# Reshaping a minibinder against the glycerol uptake operon antiterminator

The target is the glycerol uptake operon antiterminator from Eubacteriales.

Target sequence: MDARLQELLEENPIIIAIKDEEGLARCLQNPKPVVFVLYGSVVSIPAIVQRLKQAGKTVFVDVDLLDGLSAREAAVEYLAGATRADGVISTKAALVRRAKALGLAGVYRTFLLDNMALQSLRKSGGSQWADFIEILPGLMPKLIARLSHELGAPLIASGLIADKQDVIDALGAGAAAVSSTCPAVWQL

Starting binder sequence: MKKLSEEMREKLKNIQEPERVRFIRFARNHAASLYEDLEKMAGGKPTPSNLDFEKAFEEIEYTDEELRFLEALVKKRALYDSLINN

Here is the predicted structure of the unmutated complex.
């Protein structure tokens, strides 16, 4: 991935994450340029992405969440051919790597529930093949700080980010960006 | 390639360790020539603690892409400071 996306997130560190049509409608009225799409289906996702792209958005789609598609490489191939998405979000390393091979940006989403999940992230080598590593939950400033020094890819902190203080804590700890489904965060 | 303006160097005095980590990572991932310059200045693998950032911003010549990233770091620090103060 070229440096353009890292620059974009550095300038626009609050990512709008949408989970339904209400969120999409609000997002289209918001000037923030980076969007995570966390809903949709094989039928609806081309139109969702088209609307966002027509509004000038940079769009990442969570392929794990699409109704009617198995979370396999073919789903990524479908997104690359049927939509103008800029990137893919997945918990599965193989899908992130496939998106990269197709010229899309790759976000490796990780749920850091315990030390085993953390060790798995460190062993994954995700810094070598993902453009960004997304960590959940997002309210872990000490862990964000540690991982931001350890990992070679920039971090996105997501999950439970609901207000200004949550954003301050995550960005201050060294996350390159935060993502939130909360409209109050989108107004910051 | 150009040396940074005096104005830009003054703005860069406001960045903190999180931005410095991301600057070094940007160079390693996207700007091999810049990263080599940073290695020379640090005498090895550059880190926030072993790199003289004021000297790097004064002495190194930067491409347009590298300048845009530095500007983005300055803008993000300003956004962060605004969130704290408002």
């Amino acid at each position: 991935m070229d440096a353009r996306l890292q620059e974009l997130l550095e300038e626009n560190p609050i990512i709008i994450a949408i989970k339904d049509e209400e969120g999409l409608a609000r997002c289209l009225q918001n000037p923030k340029p980076v969007v995570f799409v966390l809903y949709g289906s094989v039928v609806s996702i081309p139109a969702i992405v088209q609307r966002l792209k027509q509004a000038g958005k940079t769009v990442f789609v969570d392929v794990d969440l699409l109704d009617g598609l198995s979370a396999r490489e073919a789903a990524v191939e479908y997104l690359a051919g049927a939509t103008r998405a800029d990137g893919v979000i997945s918990t599965k390393a193989a899908l992130v790597r496939r998106a990269k091979a197709l010229g899309l940006a790759g976000v490796y989403r990780t749920f850091l529930l315990d030390n085993m999940a953390l060790q798995s992230l460190r062993k994954s080598g995700g810094s070598q093949w993902a453009d960004f590593i997304e960590i959940l939950p997002g309210l872990m400033p000490k862990l964000i700080a540690r991982l931001s020094h350890e990992l070679g890819a920039p971090l996105i902190a997501s999950g439970l980010i609901a207000d200004k203080q949550d954003v301050i804590d995550a960005l201050g700890a060294g996350a390159a960006a935060v993502s939130s489904t909360c409209p109050a965060v989108w107004q910051l | 390639m150009k040396k940074l303006s005096e104005e830009m160097r003054e703005k860069l005095k406001n960045i903190q360790e999180p931005e410095r980590v991301r600057f070094i990572r940007f160079a390693r991932n996207h700007a091999a020539s810049l990263y080599e310059d940073l290695e020379k200045m640090a005498g090895g693998k550059p880190t926030p603690s072993n790199l003289d950032f004021e000297k790097a911003f004064e002495e190194i010549e930067y491409t347009d892409e590298e300048l845009r990233f530095l500007e983005a770091l300055v803008k993000k620090r300003a956004l962060y400071d605004s969130l704290i103060n408002n």

All structures and binding outcomes described here come from computation, not from experiment.

## The two contact helices

Round 1 makes V21N and F69N in the binder. Val21, on helix 2, rests against target His149, while Phe69, on helix 5, lies across target Gln6, Glu7 and Glu10. The predicted effect is strongly negative. Asn21 still meets His149 and adds a hydrogen bond to the backbone of target Ser148, but Asn69 has no lasting contact. A small amide probably cannot cover the surface that the ring did.

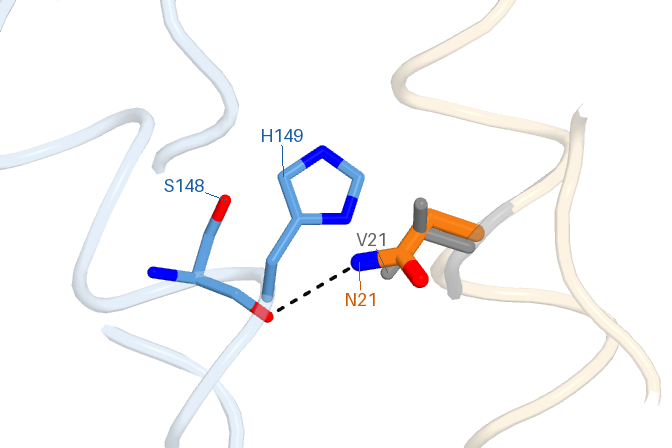
V21N beside target Ser148 and His149, with the old side chain in gray, the new one in orange and target residues in blue. The close-ups each come from a single predicted structure, whose polar contacts are dashed; the description keeps to bonds found in a majority of the models.

Round 2 pairs E65V with L83N. Glu65 touches target Ala3, and Leu83 nestles among target Lys164, Ile168 and Leu188. The variant ranks far lower and has no reliable binding pose. Putting a polar group into that largely nonpolar site is a plausible cause, though E65V may contribute.

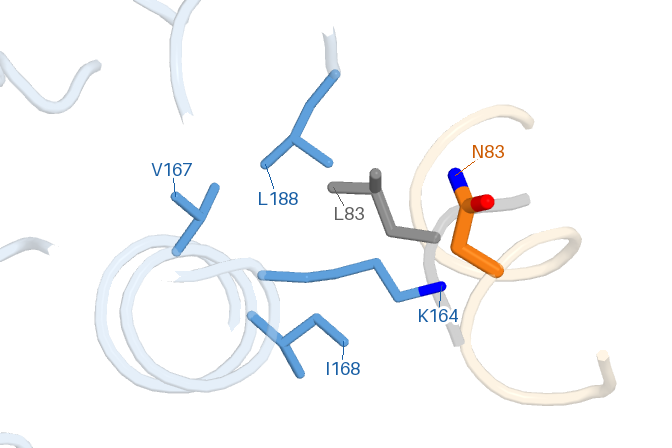
L83N, overlaid on the earlier design's pose, with target Lys164, Val167, Ile168 and Leu188.

## The patch around target Ile168

Round 3 combines R25Q, L73M and Y80D. Arg25 hydrogen-bonds to the backbone of target Ser148 and lies along the target's Gly152–Pro154 loop. Leu73 touches target Glu10, and Tyr80 covers target Ile168, Leu171 and Gly172. The set is predicted to diminish binding sharply. Gln25 retains backbone bonding but covers less of the loop, and Met73 still reaches Glu10. Asp80 only grazes Leu171, suggesting that a short, charged side chain suits this hydrophobic patch poorly.

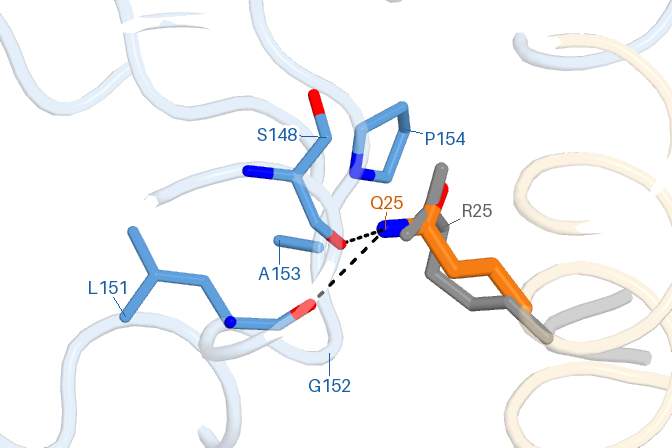
R25Q with target Ser148 and the stretch from Leu151 to Pro154.

Round 4 tries L73K and Y80Q, replacing the same leucine at target Glu10 and the ring over target Ile168. This pair is predicted to be very harmful, and the binder cannot be placed with confidence. Lysine might seem a natural partner for glutamate, but any benefit may be outweighed by giving up two largely hydrophobic side chains.

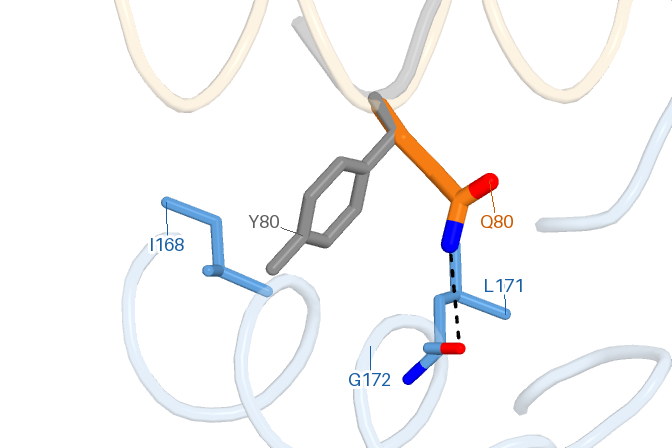
Y80Q with target Ile168, Leu171 and Gly172.

Round 5 introduces E17R, A72S and Y80H. Glu17 hydrogen-bonds to target His149, Ala72 sits against target Glu10 and Glu11, and Tyr80 covers its hydrophobic patch. The design ranks far worse, again without a dependable pose. Histidine may be too small and polar for the patch, but the other substitutions could also be responsible.

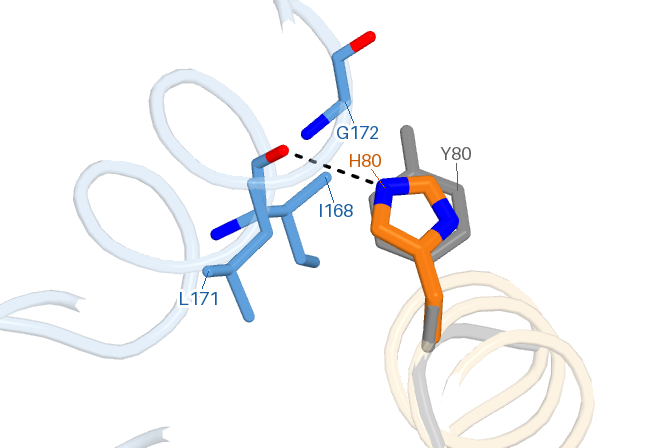
Y80H with target Ile168, Leu171 and Gly172.

## The target's N-terminal helix and its neighbors

Round 6 brings H30F, L67I and L79F. His30 touches target Asp2 and Ala3 and hydrogen-bonds to target Gln6. Leu67 has no regular contact with the target, and Leu79 meets target Pro13. The combination is predicted to boost binding, and it becomes the current lead with all three substitutions.

Phe30 trades the hydrogen bond for packing against Gln6 while keeping its other neighbors. Phe79 extends beyond Pro13 to target Ile14 and Leu188, and Ile67 stays out of the interface. Broader nonpolar contact is the likely benefit, although no single substitution can be credited.

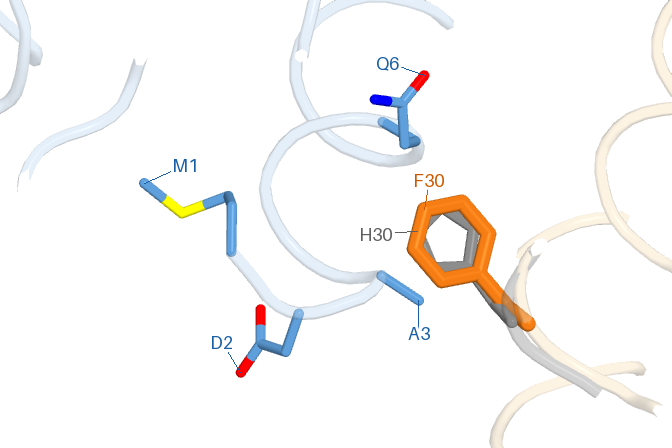
H30F with target Met1, Asp2, Ala3 and Gln6.

Round 7 applies R68Y, L73F and F79M to the current lead. Arg68 forms a salt bridge with target Glu7, Leu73 adjoins target Glu10, and Phe79 spans target Pro13, Ile14 and Leu188. The predicted effect is strongly negative, with no trustworthy pose. Flexible methionine may fill the Phe79 site less well than a ring, but the cause remains unresolved.

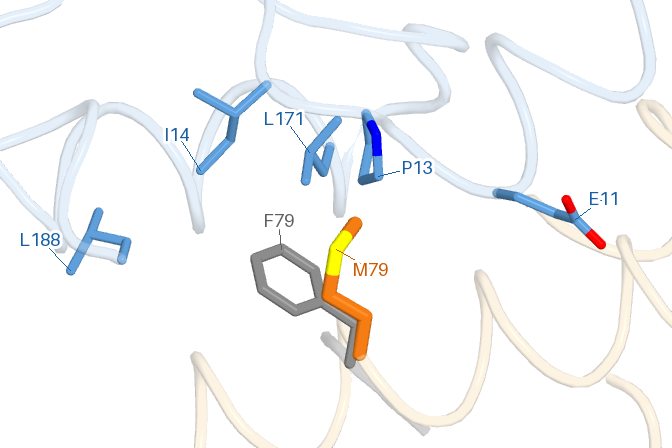
F79M, overlaid on the earlier design's pose, with target Glu11, Pro13, Ile14, Leu171 and Leu188.

Round 8 tests R22Y, R28Q and R68Y. Arg22 forms a salt bridge with target Glu10, touches target Ala176 and bonds to the backbone of target Gly174. Arg28 only brushes target Leu151 and Gly152, while Arg68 pairs with target Glu7. The variant ranks lower than the current lead.

Tyr22 gains hydrogen bonds to the backbone of target Leu155 and Ala176. However, Gln28 makes no lasting contact, Tyr68 hardly reaches Glu7, and binder Arg25, Glu65 and Ala72 each lose some packing. The bulkier ring at 22 may unsettle the surrounding fit despite its new bonds.

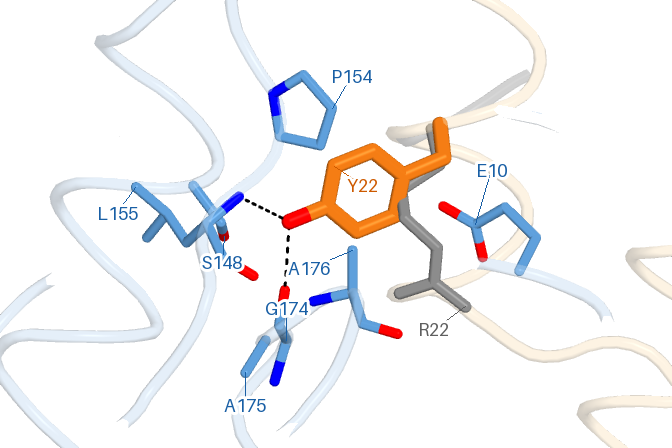
R22Y with target Glu10, Pro154, Leu155 and Gly174 through Ala176.

Round 9 groups R28Q, A72H and K76Y. Arg28 is peripheral, and Ala72 sits against target Glu10 and Glu11. Lys76 forms a salt bridge with Glu10, lies against target Pro13 and Ala176, and bonds to the Ala176 backbone. The group is predicted to be very harmful, and no convincing pose emerges. Two added rings may crowd this area, and tyrosine cannot supply lysine's charge.

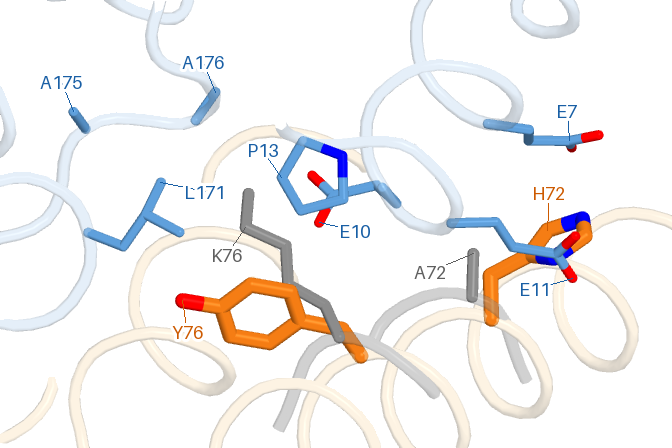
K76Y and A72H with target Glu7, Glu10, Glu11, Pro13, Ala175 and Ala176.

## Nonpolar contacts along both helices

Round 10 makes V21S, F26R and L83R. The original residues touch target His149, target Ala3 and the site between target Ile168 and Leu188, respectively. The result ranks far lower, and its placement is uncertain. Every substitution swaps a hydrophobic side chain for a polar one, and Arg83 could also be repelled by target Lys164.

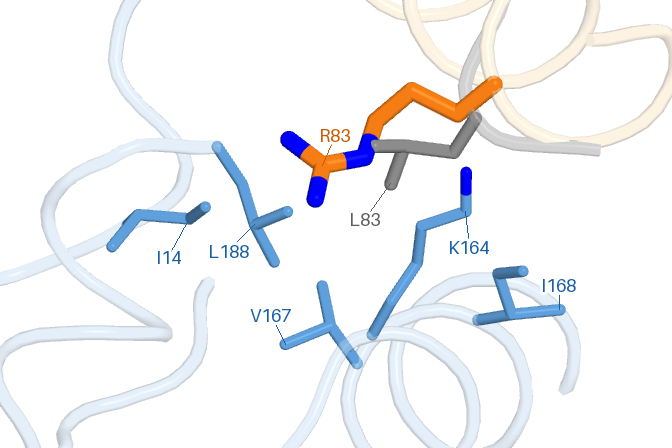
L83R, overlaid on the earlier design's pose, with target Ile14, Lys164, Val167, Ile168 and Leu188.

Round 11 combines F69R, L73Y and Y80F. Phe69 and Leu73 lie on the target's N-terminal helix, both touching Glu10, while Tyr80 covers the target Ile168 patch. The variant is predicted to diminish binding greatly. Phe80 preserves the packing of tyrosine, but Arg69 and Tyr73 scarcely reach the target, and binder Glu17 and Arg22 lose polar contacts. This points toward positions 69 and 73, and suggests that an acidic surface does not automatically favor a positive charge.

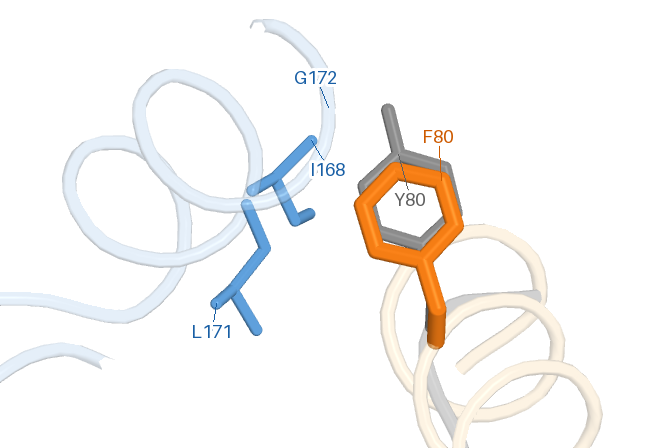
Y80F with target Ile168, Leu171 and Gly172.

## Around target Glu7 and Glu10

Round 12 pairs R68S with L73F, altering the salt bridge to target Glu7 and the packing against target Glu10. The pair is predicted to be harmless, ranking about level with the current lead, and is not carried forward. Ser68 hydrogen-bonds to Glu7 and Phe73 still meets Glu10, though binder Pro18 and Arg22 lose some contact. The Glu7 salt bridge thus appears dispensable, and L73F alone is unlikely to explain round 7.

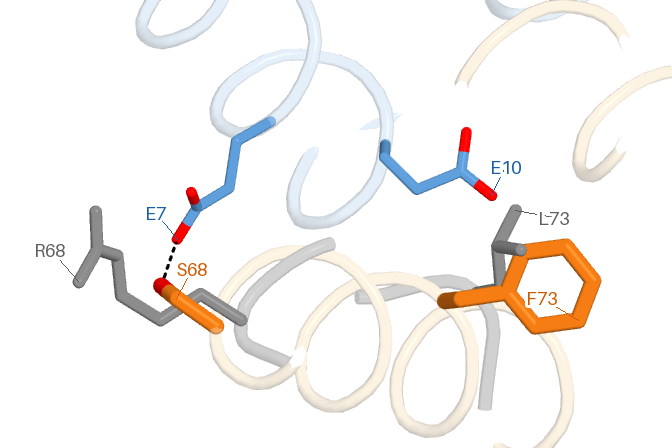
R68S and L73F with target Glu7 and Glu10.

Round 13 introduces F69Y, K76V and Y80L. Phe69 spans target Gln6, Glu7 and Glu10, Lys76 links target Glu10 and Ala176, and Tyr80 covers target Ile168, Leu171 and Gly172. The design ranks far worse. Tyr69 hydrogen-bonds to Glu10 but loses its other packing, Val76 only skims Glu10, and Leu80 misses Gly172. Hydrophobicity probably cannot replace the reach and shape of the original side chains.

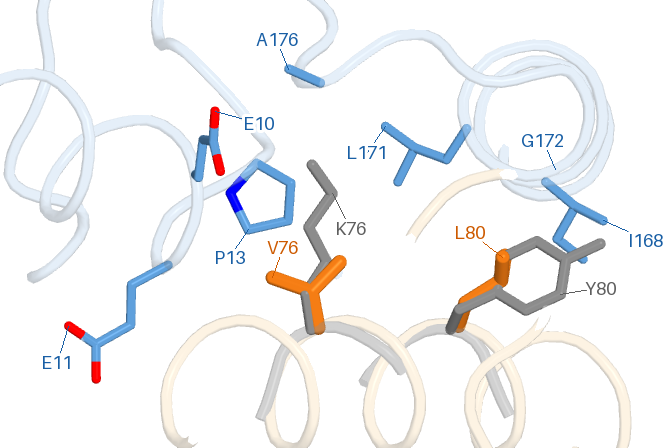
K76V and Y80L with target Glu10, Pro13, Ile168, Leu171, Gly172 and Ala176.

Round 14 tries R22W, P48T and F69L. Arg22 reaches target Glu10, Gly174 and Ala176, the loop residue Pro48 brushes target His149, and Phe69 lies on the target's N-terminal helix. The predicted effect is strongly negative. Trp22 packs against Glu10, Ala176 and target Pro154 without arginine's polar bonds, and Thr48 remains marginal. Leu69 makes only faint contact, and binder Glu65, Arg68 and Ala72 lose packing, so this part of helix 5 may be less well seated.

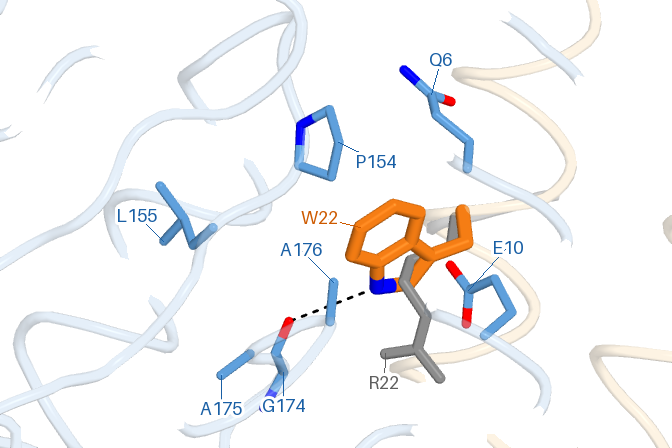
R22W with target Glu10, Pro154 and Gly174 through Ala176.

Round 15 makes R22S and F26Y. Arg22 holds its salt bridge to target Glu10 and its bond to the target Gly174 backbone, while Phe26 rests on target Ala3. The pair is predicted to be helpful and becomes the current lead.

Ser22 hydrogen-bonds to Glu10, Tyr26 lightly touches Ala3 and target Gln6, and binder Tyr80 gains a bond to the backbone of target Ile168. Several other contacts disappear, so the contacts do not readily explain the gain. A small residue at 22 may let the helices settle more comfortably, but its effect is not separated from that of F26Y.

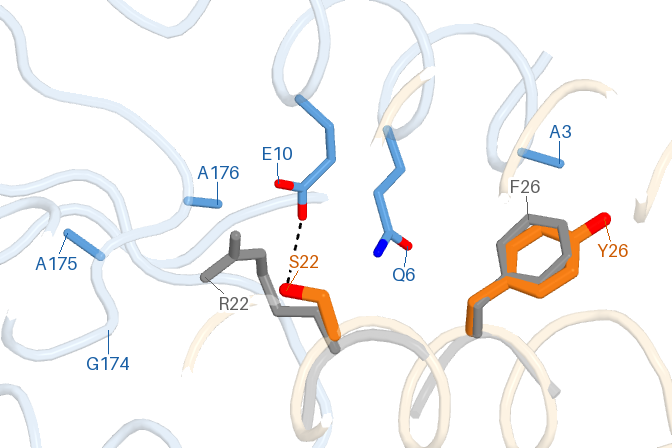
R22S and F26Y with target Ala3, Gln6, Glu10 and Gly174 through Ala176.

## The whole interface

The best design overall is the one from round 15, carrying R22S, F26Y, H30F, L67I and L79F. It ranks far higher than the starting binder, and its interface is predicted with confidence.

Final binder sequence: MKKLSEEMREKLKNIQEPERVSFIRYARNFAASLYEDLEKMAGGKPTPSNLDFEKAFEEIEYTDEEIRFLEALVKKRAFYDSLINN

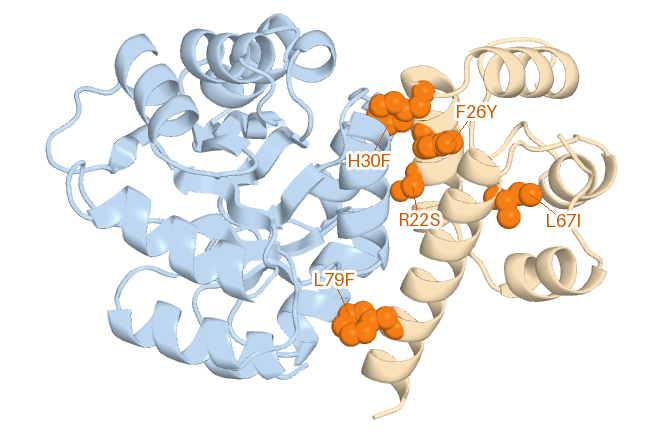
The final complex, with the target in pale blue, the binder in pale orange and side chains that differ from the start as orange spheres.

Because substitutions always came in groups, the preferences at individual positions are inferences. On binder helix 5, the predictions favor phenylalanine at 69 across target Gln6, Glu7 and Glu10, and lysine at 76 to link target Glu10 with the backbone around Ala176. They also favor large, mostly nonpolar side chains farther along: Phe79 against target Pro13, Ile14 and Leu188, Tyr80 over target Ile168 and Leu171, and Leu83 between Ile168 and Leu188.

On binder helix 2, the favored arrangement has Val21 against target His149, Arg25 along the target's Gly152 loop, a small hydrogen-bonding Ser22 at target Glu10, and aromatic rings at 26 and 30 near the target's N-terminus. The salt bridges from binder positions 22 and 68 appear optional.

The predictions argue against replacing Phe69 or Lys76, placing small or charged residues at 80, making 21 or 83 polar, or putting a bulky ring at 22. Even on this target's acidic helix, they favor preserving close packing over trading it for an extra charge or hydrogen bond.